An oily surface with charged edges posed a double problem: a binder had to cover aromatic and aliphatic side chains while accommodating the acids and lysines beside them. The surface belonged to a PadR family transcriptional regulator from Bacillota.

Target sequence: MPKKSIYFKFDMLILSLLKQRDCCGYEITNSIKELSDGVIDIKEGSLYPSLYKMVDKGYISSKDEYVNRKLRVYYHIEDAGKEYLEQLIKEYLL

Starting minibinder, 63 residues: MLSKAEQRMLKLFEERGFDASGGVKDFNKLSEDKKAKIVRAVVAIAGPDFEKHLKELDKKENQ

Predicted starting complex, target first:
């Protein structure tokens, strides 16, 4: 029987990407989808609640940018978010 | 063609589970091709972060 409902959470993927560079929501989902050859296809309905929660907790911050005449929200990982990522990995590995 | 890091991650996902898009609980029912694609992507994105913690675990067991 698997221990509890703790699975590899895609929050770990989001935070790891943001450690590499700031990303907007599209860049996050597109990077994961392309790297997995389409197998990991995170829907925006799943992505944005996770992003909003992490912004609210202070794990990431958001910044509005004007790109190609469109407003885009870019996310940046904070030190608390790096600590949260490490906690998620430790919990998964228990 | 999986790397050592990818093979280790594959074993972790088979033992503990993988949640893609909020609900893939049947990682072990996926084809080996899909498993490889998932593992390769995860290692590309989060491999260094996992290796850090795996090294800490190895260190504790070897002290």
């Amino acid at each position: 029987m698997p221990k509890k409902s703790i699975y590899f959470k895609f929050d770990m993927l989001i935070l790891s990407l943001l450690k590499q560079r700031d990303c907007c929501g599209y860049e996050i989902t597109n990077s994961i989808k392309e790297l997995s050859d389409g197998v990991i296809d995170i829907k925006e309905g799943s992505l944005y609640p996770s992003l909003y929660k992490m912004v609210d907790k202070g794990y990431i911050s958001s910044k509005d940018e004007y790109v190609n005449r469109k407003l885009r929200v870019y996310y940046h990982i904070e030190d608390a978010g790096k600590e949260y990522l490490e906690q998620l990995i430790k919990e998964y590995l228990l | 063609m999986l790397s050592k890091a990818e093979q280790r991650m594959l074993k972790l996902f088979e033992e503990r589970g993988f949640d893609a898009s909020g609900g893939v609980k049947d990682f072990n029912k996926l084809s080996e091709d899909k498993k490889a694609k998932i593992v390769r992507a995860v290692v590309a994105i989060a491999g260094p972060d996992f290796e850090k913690h795996l090294k800490e675990l190895d260190k504790k067991e070897n002290q």

All structures and outcomes here were computed, so every statement about binding is a prediction rather than a measurement.

The binder engaged through two helices and their connecting loop. Each variant was built on and compared with the incumbent, the best design so far. Residues are the binder's unless marked as the target's.

## Variant 1

Phe13Leu/Lys34Glu/Asp49Leu/His53Val ranked about level with the incumbent, which stayed. In helix 2, Leu49 exchanged polar bonds to target Ser16 and Lys19 for packing against target Leu85 and Ile89. In helix 1, Leu13 lost target Tyr92. Gains and losses may have cancelled.

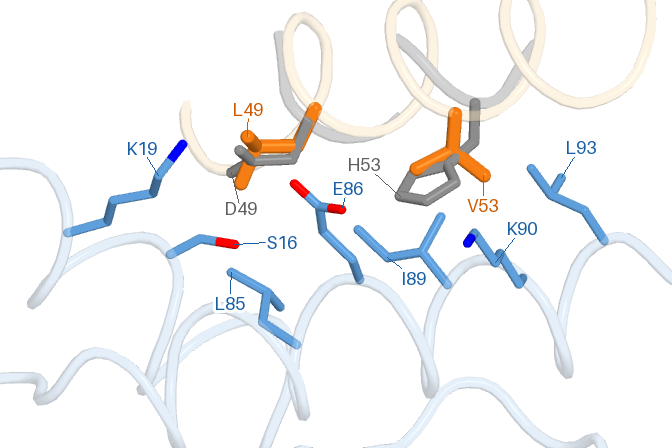
His53Val/Asp49Leu near target Ser16, Lys19 and Ile89, with old side chains gray, new ones orange and target residues blue. These views use one predicted model apiece and draw its polar contacts as dashes; the text goes by what most predictions agree on, which may be fewer bonds.

## Variant 2

Gly17Leu/Lys52Ala made no appreciable difference and was dropped. Loop residue Leu17 reached target Tyr7 and paired backbones with target Phe8, perhaps offsetting the loss of Lys52's salt bridge to target Glu86.

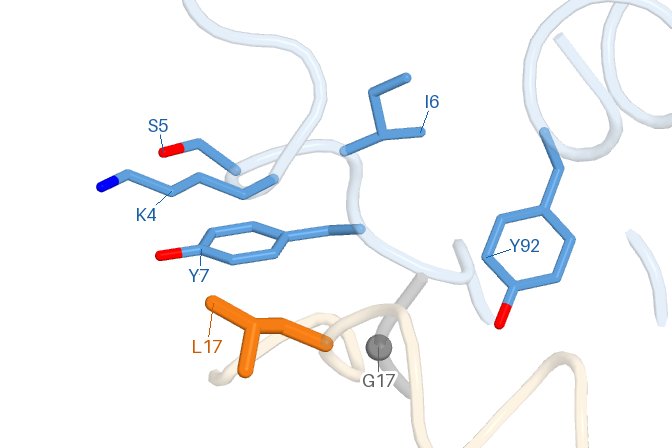
Gly17Leu with target Tyr7 and Tyr92.

## Variant 3

Asp19Glu/Ser21Phe/His53Val ranked about the same, so the incumbent remained. Glu19 preserved the loop's backbone bond to target Phe8, and Phe21 rested against target Phe10 and Ile42. Val53 traded target Glu86 for target Leu93.

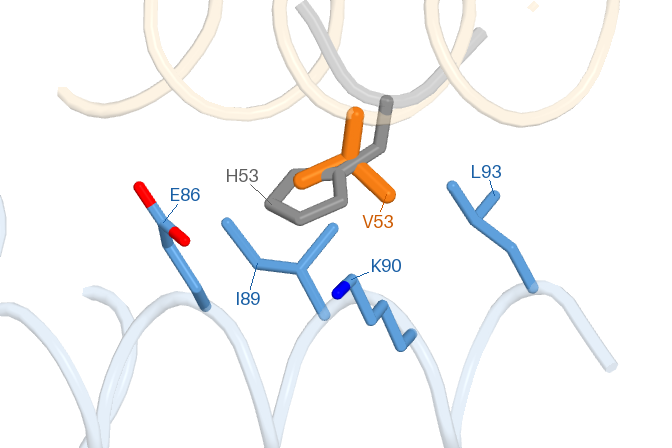
His53Val with target Glu86 and Leu93.

## Variant 4

Phe13Tyr/Leu57Gln was expected to hurt. Tyr13 still met target Phe8 and Tyr92, while Gln57 replaced packing against target Leu93 with a hydrogen bond to its backbone. Both edits added polarity to oily contacts, where shedding water may have been costly.

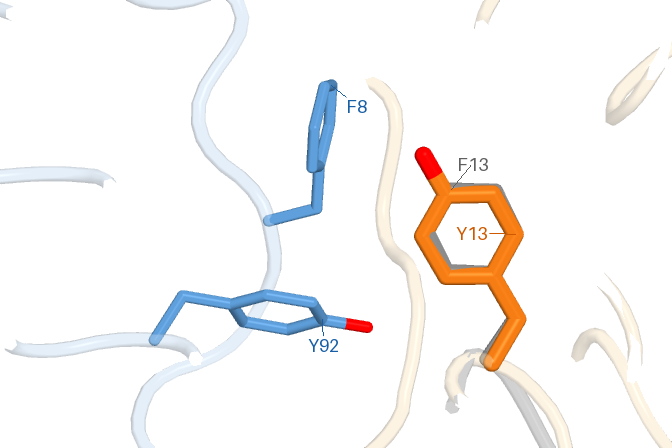
Phe13Tyr with target Phe8 and Tyr92.

## Variant 5

Lys37Glu/Asp49Glu/Phe50Val ranked lower. Phe50 had spanned target Phe8, Met12, Ile89, Tyr92 and Leu93, a patch that valine only grazed. Glu37 turned a salt bridge with target Asp37 into a meeting of like charges, while Glu49 still bridged to target Lys19. Lost packing and repulsion were both plausible causes.

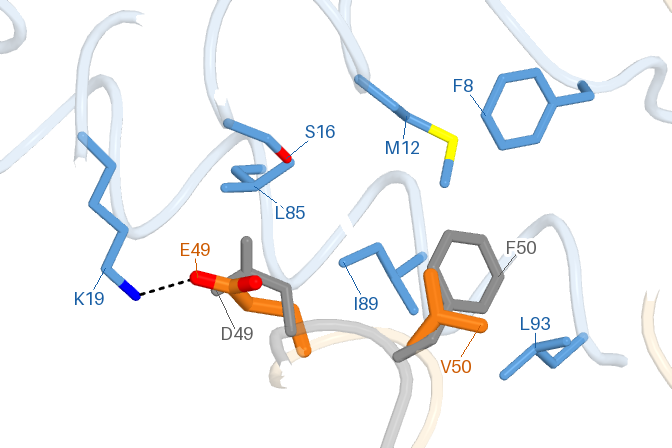
Asp49Glu/Phe50Val with target Phe8, Lys19 and Ile89.

## Variant 6

Lys34Glu/Ala41Tyr ranked below the incumbent. Glu34 stayed on target Val39. Ala41 had sat against target Leu35 and Ser36; tyrosine extended to target Leu13, Ile32 and Ile40. Neighbouring Val42 and Ile45 lost contacts, suggesting that the ring crowded helix 2.

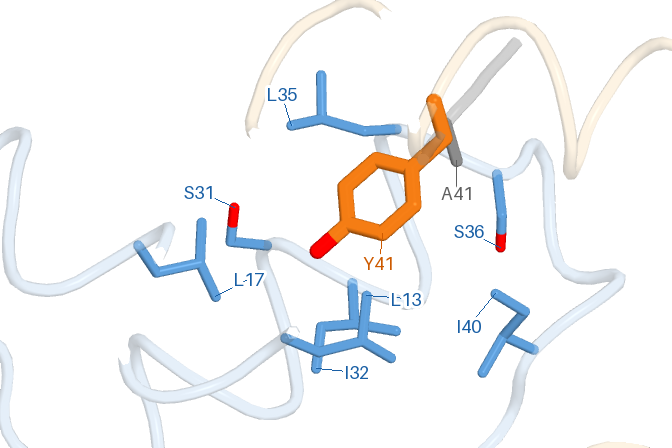
Ala41Tyr with target Leu13, Ile32 and Leu35.

## Variant 7

Asp19Glu/Ser21Phe/Ala44Lys ranked higher and became the incumbent. Where serine had made little contact, Phe21 nestled among target Phe8, Phe10, Leu13 and Ile40. Glu19 added contacts with target Lys9 and Phe10, and Gly17 and Gly22 paired backbones with target Phe8 and Asp41, respectively. Lys44 only brushed the target.

A better-seated loop probably contributed. Yet the same loop edits had brought no gain alongside His53Val in variant 3, so their value seemed to depend on context.

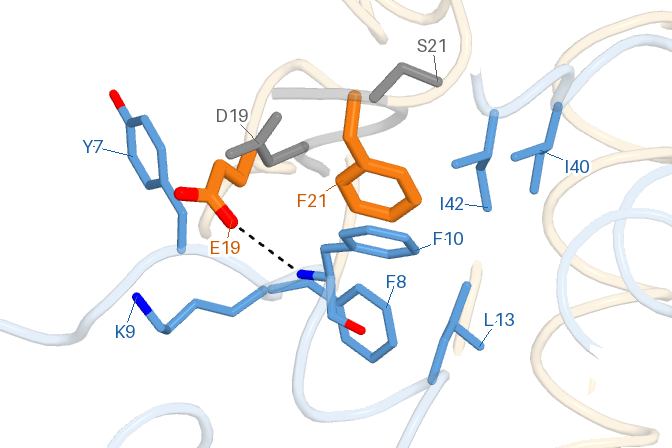
Ser21Phe/Asp19Glu with target Phe8, Lys9, Phe10 and Ile40.

## Variant 8

Leu10Tyr/Glu19Asn/Asp49Glu was expected to hurt. Asn19 touched target Tyr7, but both it and Gly17 lost their backbone bonds to target Phe8. Tyr10 lay outside the interface and Glu49 retained the bridge to target Lys19, making a loosened loop the likeliest explanation.

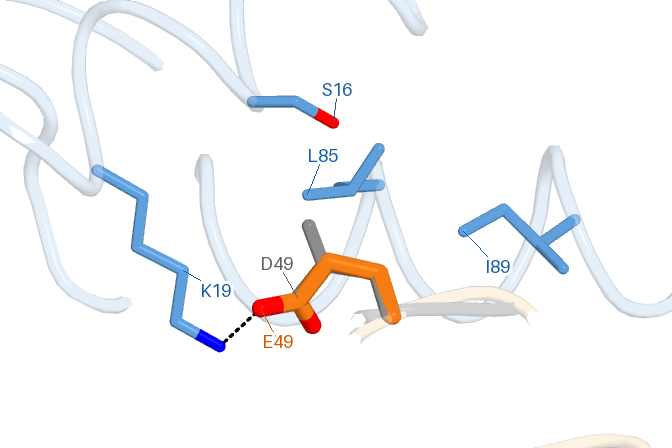
Asp49Glu with target Ser16, Lys19 and Leu85.

## Variant 9

Arg16Leu/Leu54His ranked lower. From helix 1, Arg16 had hydrogen-bonded to the backbone of target Tyr92, Leu93 and Leu94, which a leucine side chain cannot do. His54 set a more polar group against target Leu93. Either change could have mattered.

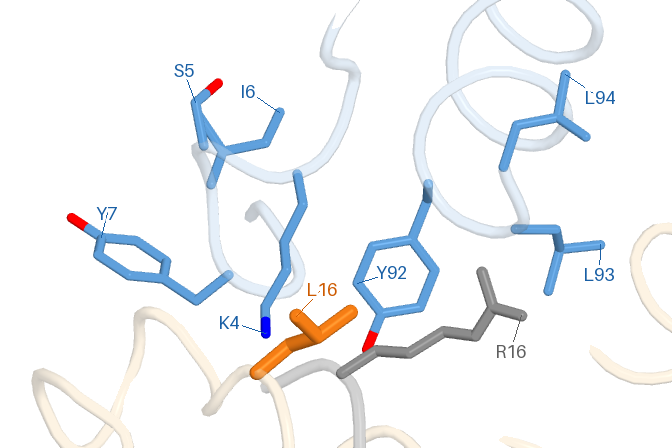
Arg16Leu with target Tyr92, Leu93 and Leu94.

## Variant 10

Asp49Leu/His53Lys was expected to help and was carried forward. Leu49 gave up aspartate's polar bonds, lay against target Ser16, Lys19 and Ile89, and removed a negative charge near target Glu86. Lys53 took over Lys52's salt bridge to that glutamate while lining target Ile89, Lys90 and Leu93.

Lysine's hydrocarbon stem and charged tip plausibly suited this boundary between oily and acidic surface. Leu49 had also appeared in the neutral variant 1, so the pairing may have mattered.

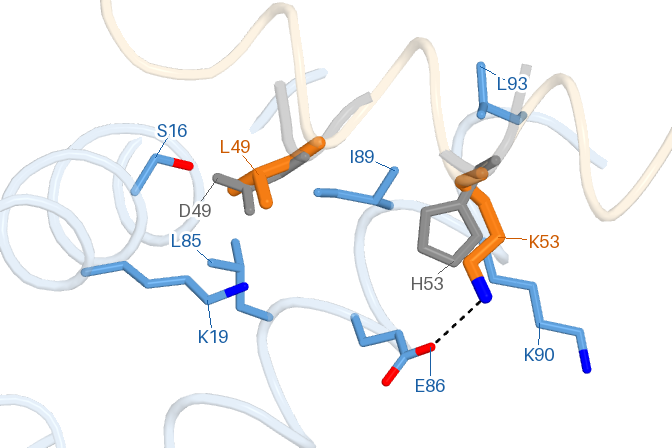
His53Lys/Asp49Leu with target Lys19, Glu86 and Ile89.

## Variant 11

Lys34Glu/Ile38Val/Leu49Asp/Lys53Val ranked lower. Positions 34 and 38 kept their partners. Asp49 recovered its bonds to target Ser16 and Lys19 but left target Ile89, and Val53 could not bridge to target Glu86. Undoing the previous pairing probably outweighed the return of Lys52's bridge.

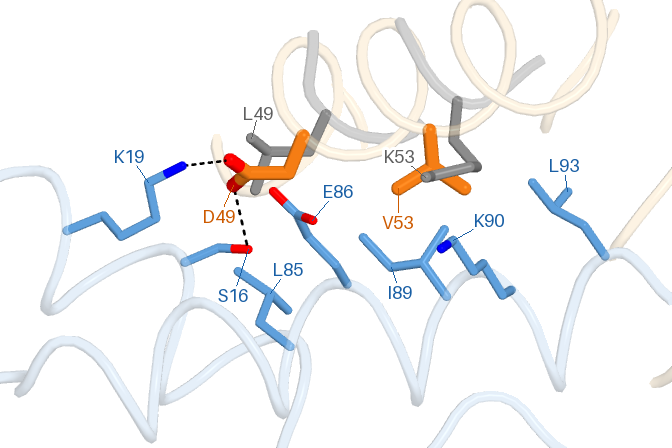
Lys53Val/Leu49Asp with target Ser16, Lys19 and Glu86.

## Variant 12

Phe18Tyr/Ala41Glu/Ala46Gly/Leu49Tyr ranked far lower. The binder could not be placed reliably, leaving no new contacts to interpret. Glutamate may have fitted poorly beside target Leu35, and glycine may have destabilized helix 2, but both ideas were conjecture.

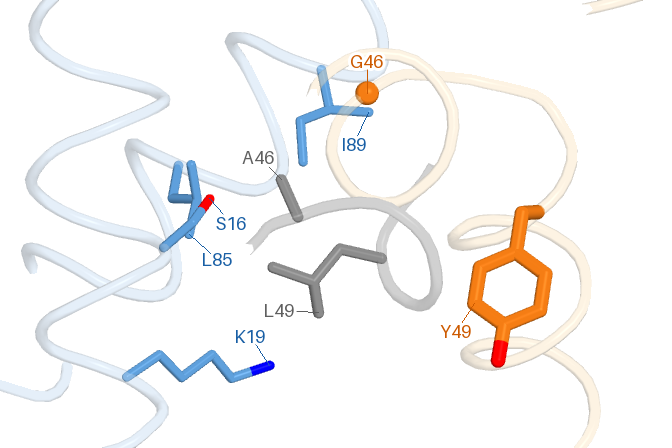
Leu49Tyr/Ala46Gly laid onto the incumbent's pose, with target Ser16, Lys19 and Ile89.

## Variant 13

Ala5Arg/Ile38Val/Pro48Asp/Lys60Glu ranked higher, and all four edits were kept. Val38 met target Val39 and Ile40 just as isoleucine had, and the other positions made no lasting target contact. The contacts did not explain the gain, though removing a proline might have steadied helix 2.

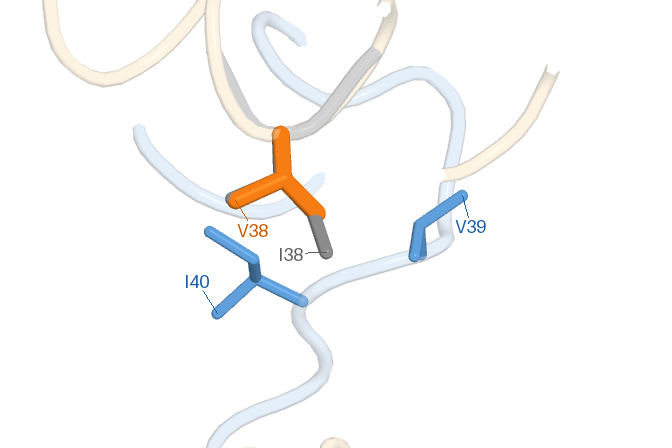
Ile38Val with target Val39 and Ile40.

## Variant 14

Arg5Met/Phe21Pro/Val38Ile/Lys53Tyr was expected to hurt greatly. Of Phe21's hydrophobic partners, proline retained only target Phe10, and Gly17 lost its backbone bond to target Phe8. Tyr53 offered target Glu86 a hydrogen bond in place of a salt bridge. Contacts at positions 5 and 38 were unchanged, pointing toward the other two edits.

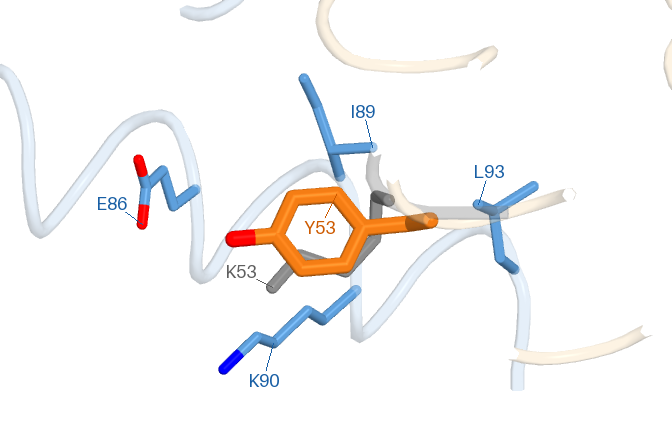
Lys53Tyr with target Glu86 and Lys90.

## Variant 15

Phe13Leu/Arg16Ser/Lys53Ile ranked below the incumbent. Leu13 still touched target Phe8. Ser16 hydrogen-bonded to target Tyr92 but fell short of target Leu93, and Ile53 preserved lysine's packing without its salt bridge. Phe21 also lost contacts, so the cost may have been spread across the interface.

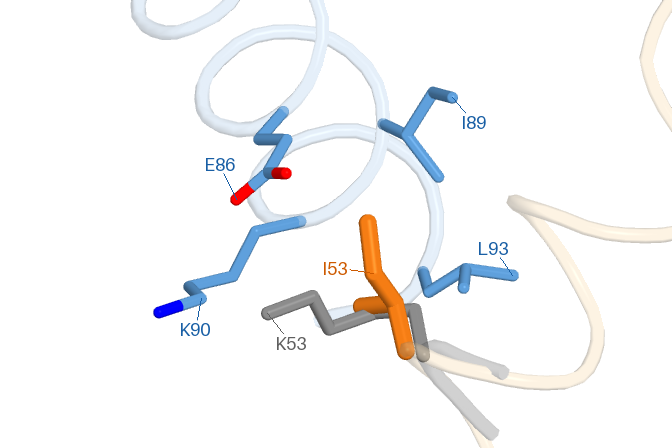
Lys53Ile with target Glu86, Ile89 and Leu93.

## Variant 16

Phe21Pro/Leu49Glu/Lys53His ranked much lower. Pro21 again reached only target Phe10. Glu49 bridged to target Lys19 but lost target Ile89, while His53 made no salt bridge with target Glu86. The resemblance to variant 14 suggested that Phe21, Lys53 or both were important.

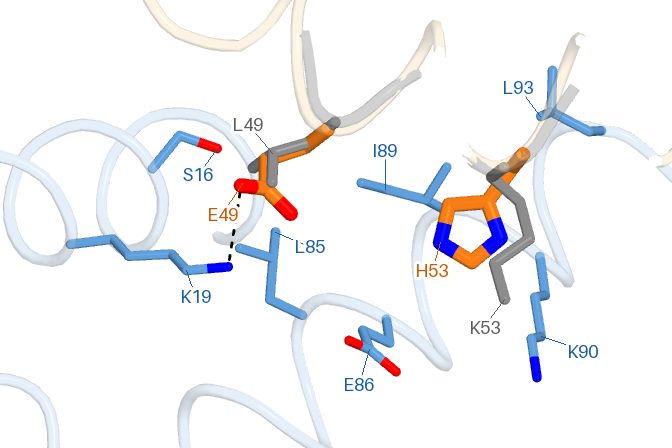
Lys53His/Leu49Glu with target Lys19, Glu86 and Ile89.

## Variant 17

Phe18Met/Lys37Leu/Ala46Tyr/Leu49Trp was expected to hurt severely. Met18 let go of target Phe8, and Leu37 forfeited the bridge to target Asp37. Tyr46 pressed against target Met12, Leu13 and Ser16, where alanine had hardly reached, and Trp49 met target Glu86 and Ile89. The binder shifted, possibly to accommodate these large rings.

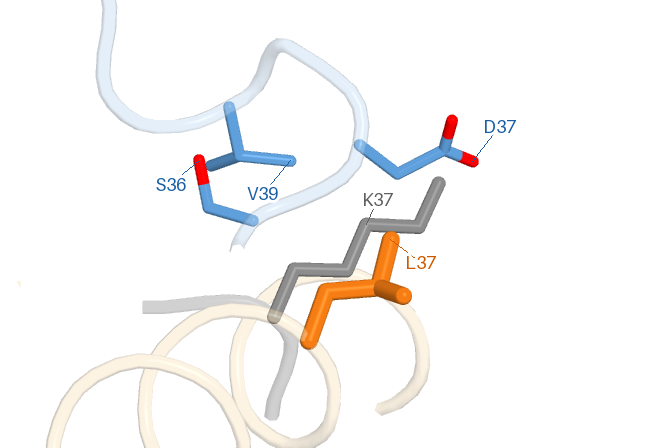
Lys37Leu with target Asp37 and Val39.

## Variant 18

Lys34Thr/Ile45Asn/Phe50Val ranked far lower. Thr34 kept target Val39. Asn45 gained hydrogen bonds but surrendered packing against target Leu13 and Leu17, and Val50 held only target Ile89. New polar bonds apparently could not replace the lost hydrophobic contact.

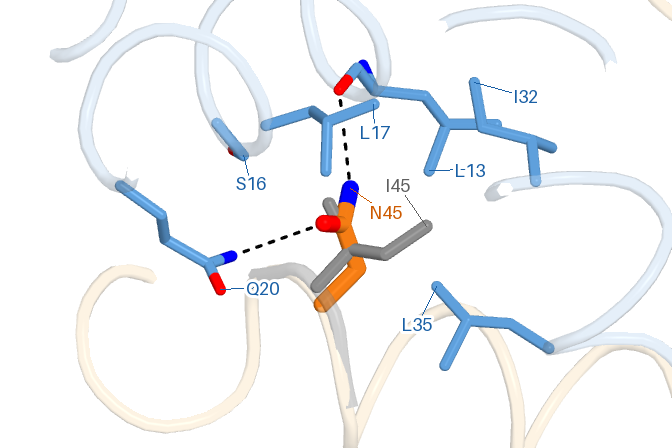
Ile45Asn with target Leu13, Leu17 and Gln20.

## Variant 19

Arg16Ile/Gly23Asn/Lys53Val ranked far below the incumbent. Ile16 lost the bonds to the backbone of target Tyr92 and Leu93, and Val53 lost the bridge to target Glu86. Asn23 bonded to the backbone of target Val39 and Asp41, but Gly22's bond to the latter disappeared. Together, the edits seemed to loosen both helices and the loop.

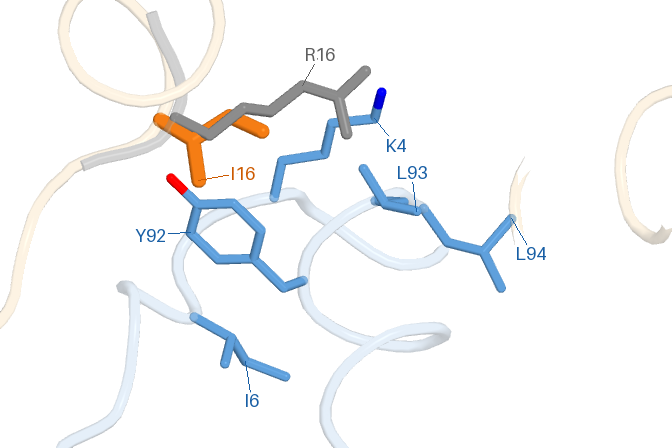
Arg16Ile with target Tyr92 and Leu93.

## What the predictions favored

Variant 13 was the overall best and ranked far higher than the start. It carried Ala5Arg/Asp19Glu/Ser21Phe/Ile38Val/Ala44Lys/Pro48Asp/Asp49Leu/His53Lys/Lys60Glu, and its interface was predicted with confidence.

Final sequence: MLSKREQRMLKLFEERGFEAFGGVKDFNKLSEDKKAKVVRAVVKIAGDLFEKKLKELDKEENQ

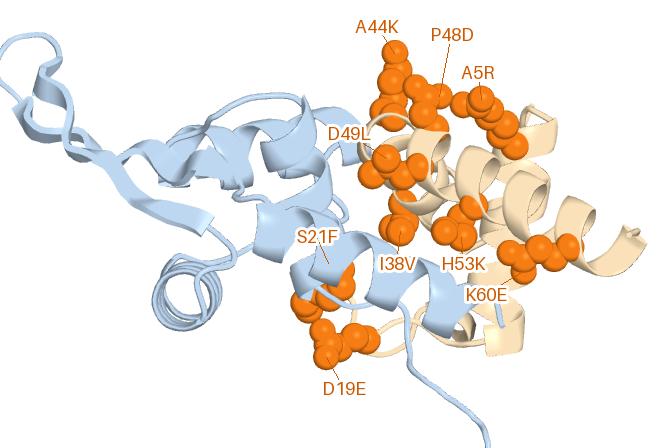
The final complex, with the target pale blue, the binder pale orange and side chains that differ from the start as orange spheres.

Because edits always came in groups, preferences at single positions remained inferences. The predictions favored a hydrophobic centre: an aromatic ring at 21 among target Phe8, Phe10, Leu13 and Ile40, a branched aliphatic chain at 45 against target Leu13 and Leu17, and phenylalanine at 50 between target Phe8, Ile89 and Tyr92.

At the edges, they favored long charged side chains: Arg16 reaching the backbone of target Tyr92 and Leu93, Glu19 beside target Lys9, Lys37 facing target Asp37, and Lys53, accompanied by Leu49, bridging to target Glu86.

They disfavored designs that shrank the hydrophobic anchors or made them polar, put large side chains in place of Ala41 or Ala46, removed Arg16, or broke the loop's backbone bonds to target Phe8 and Asp41.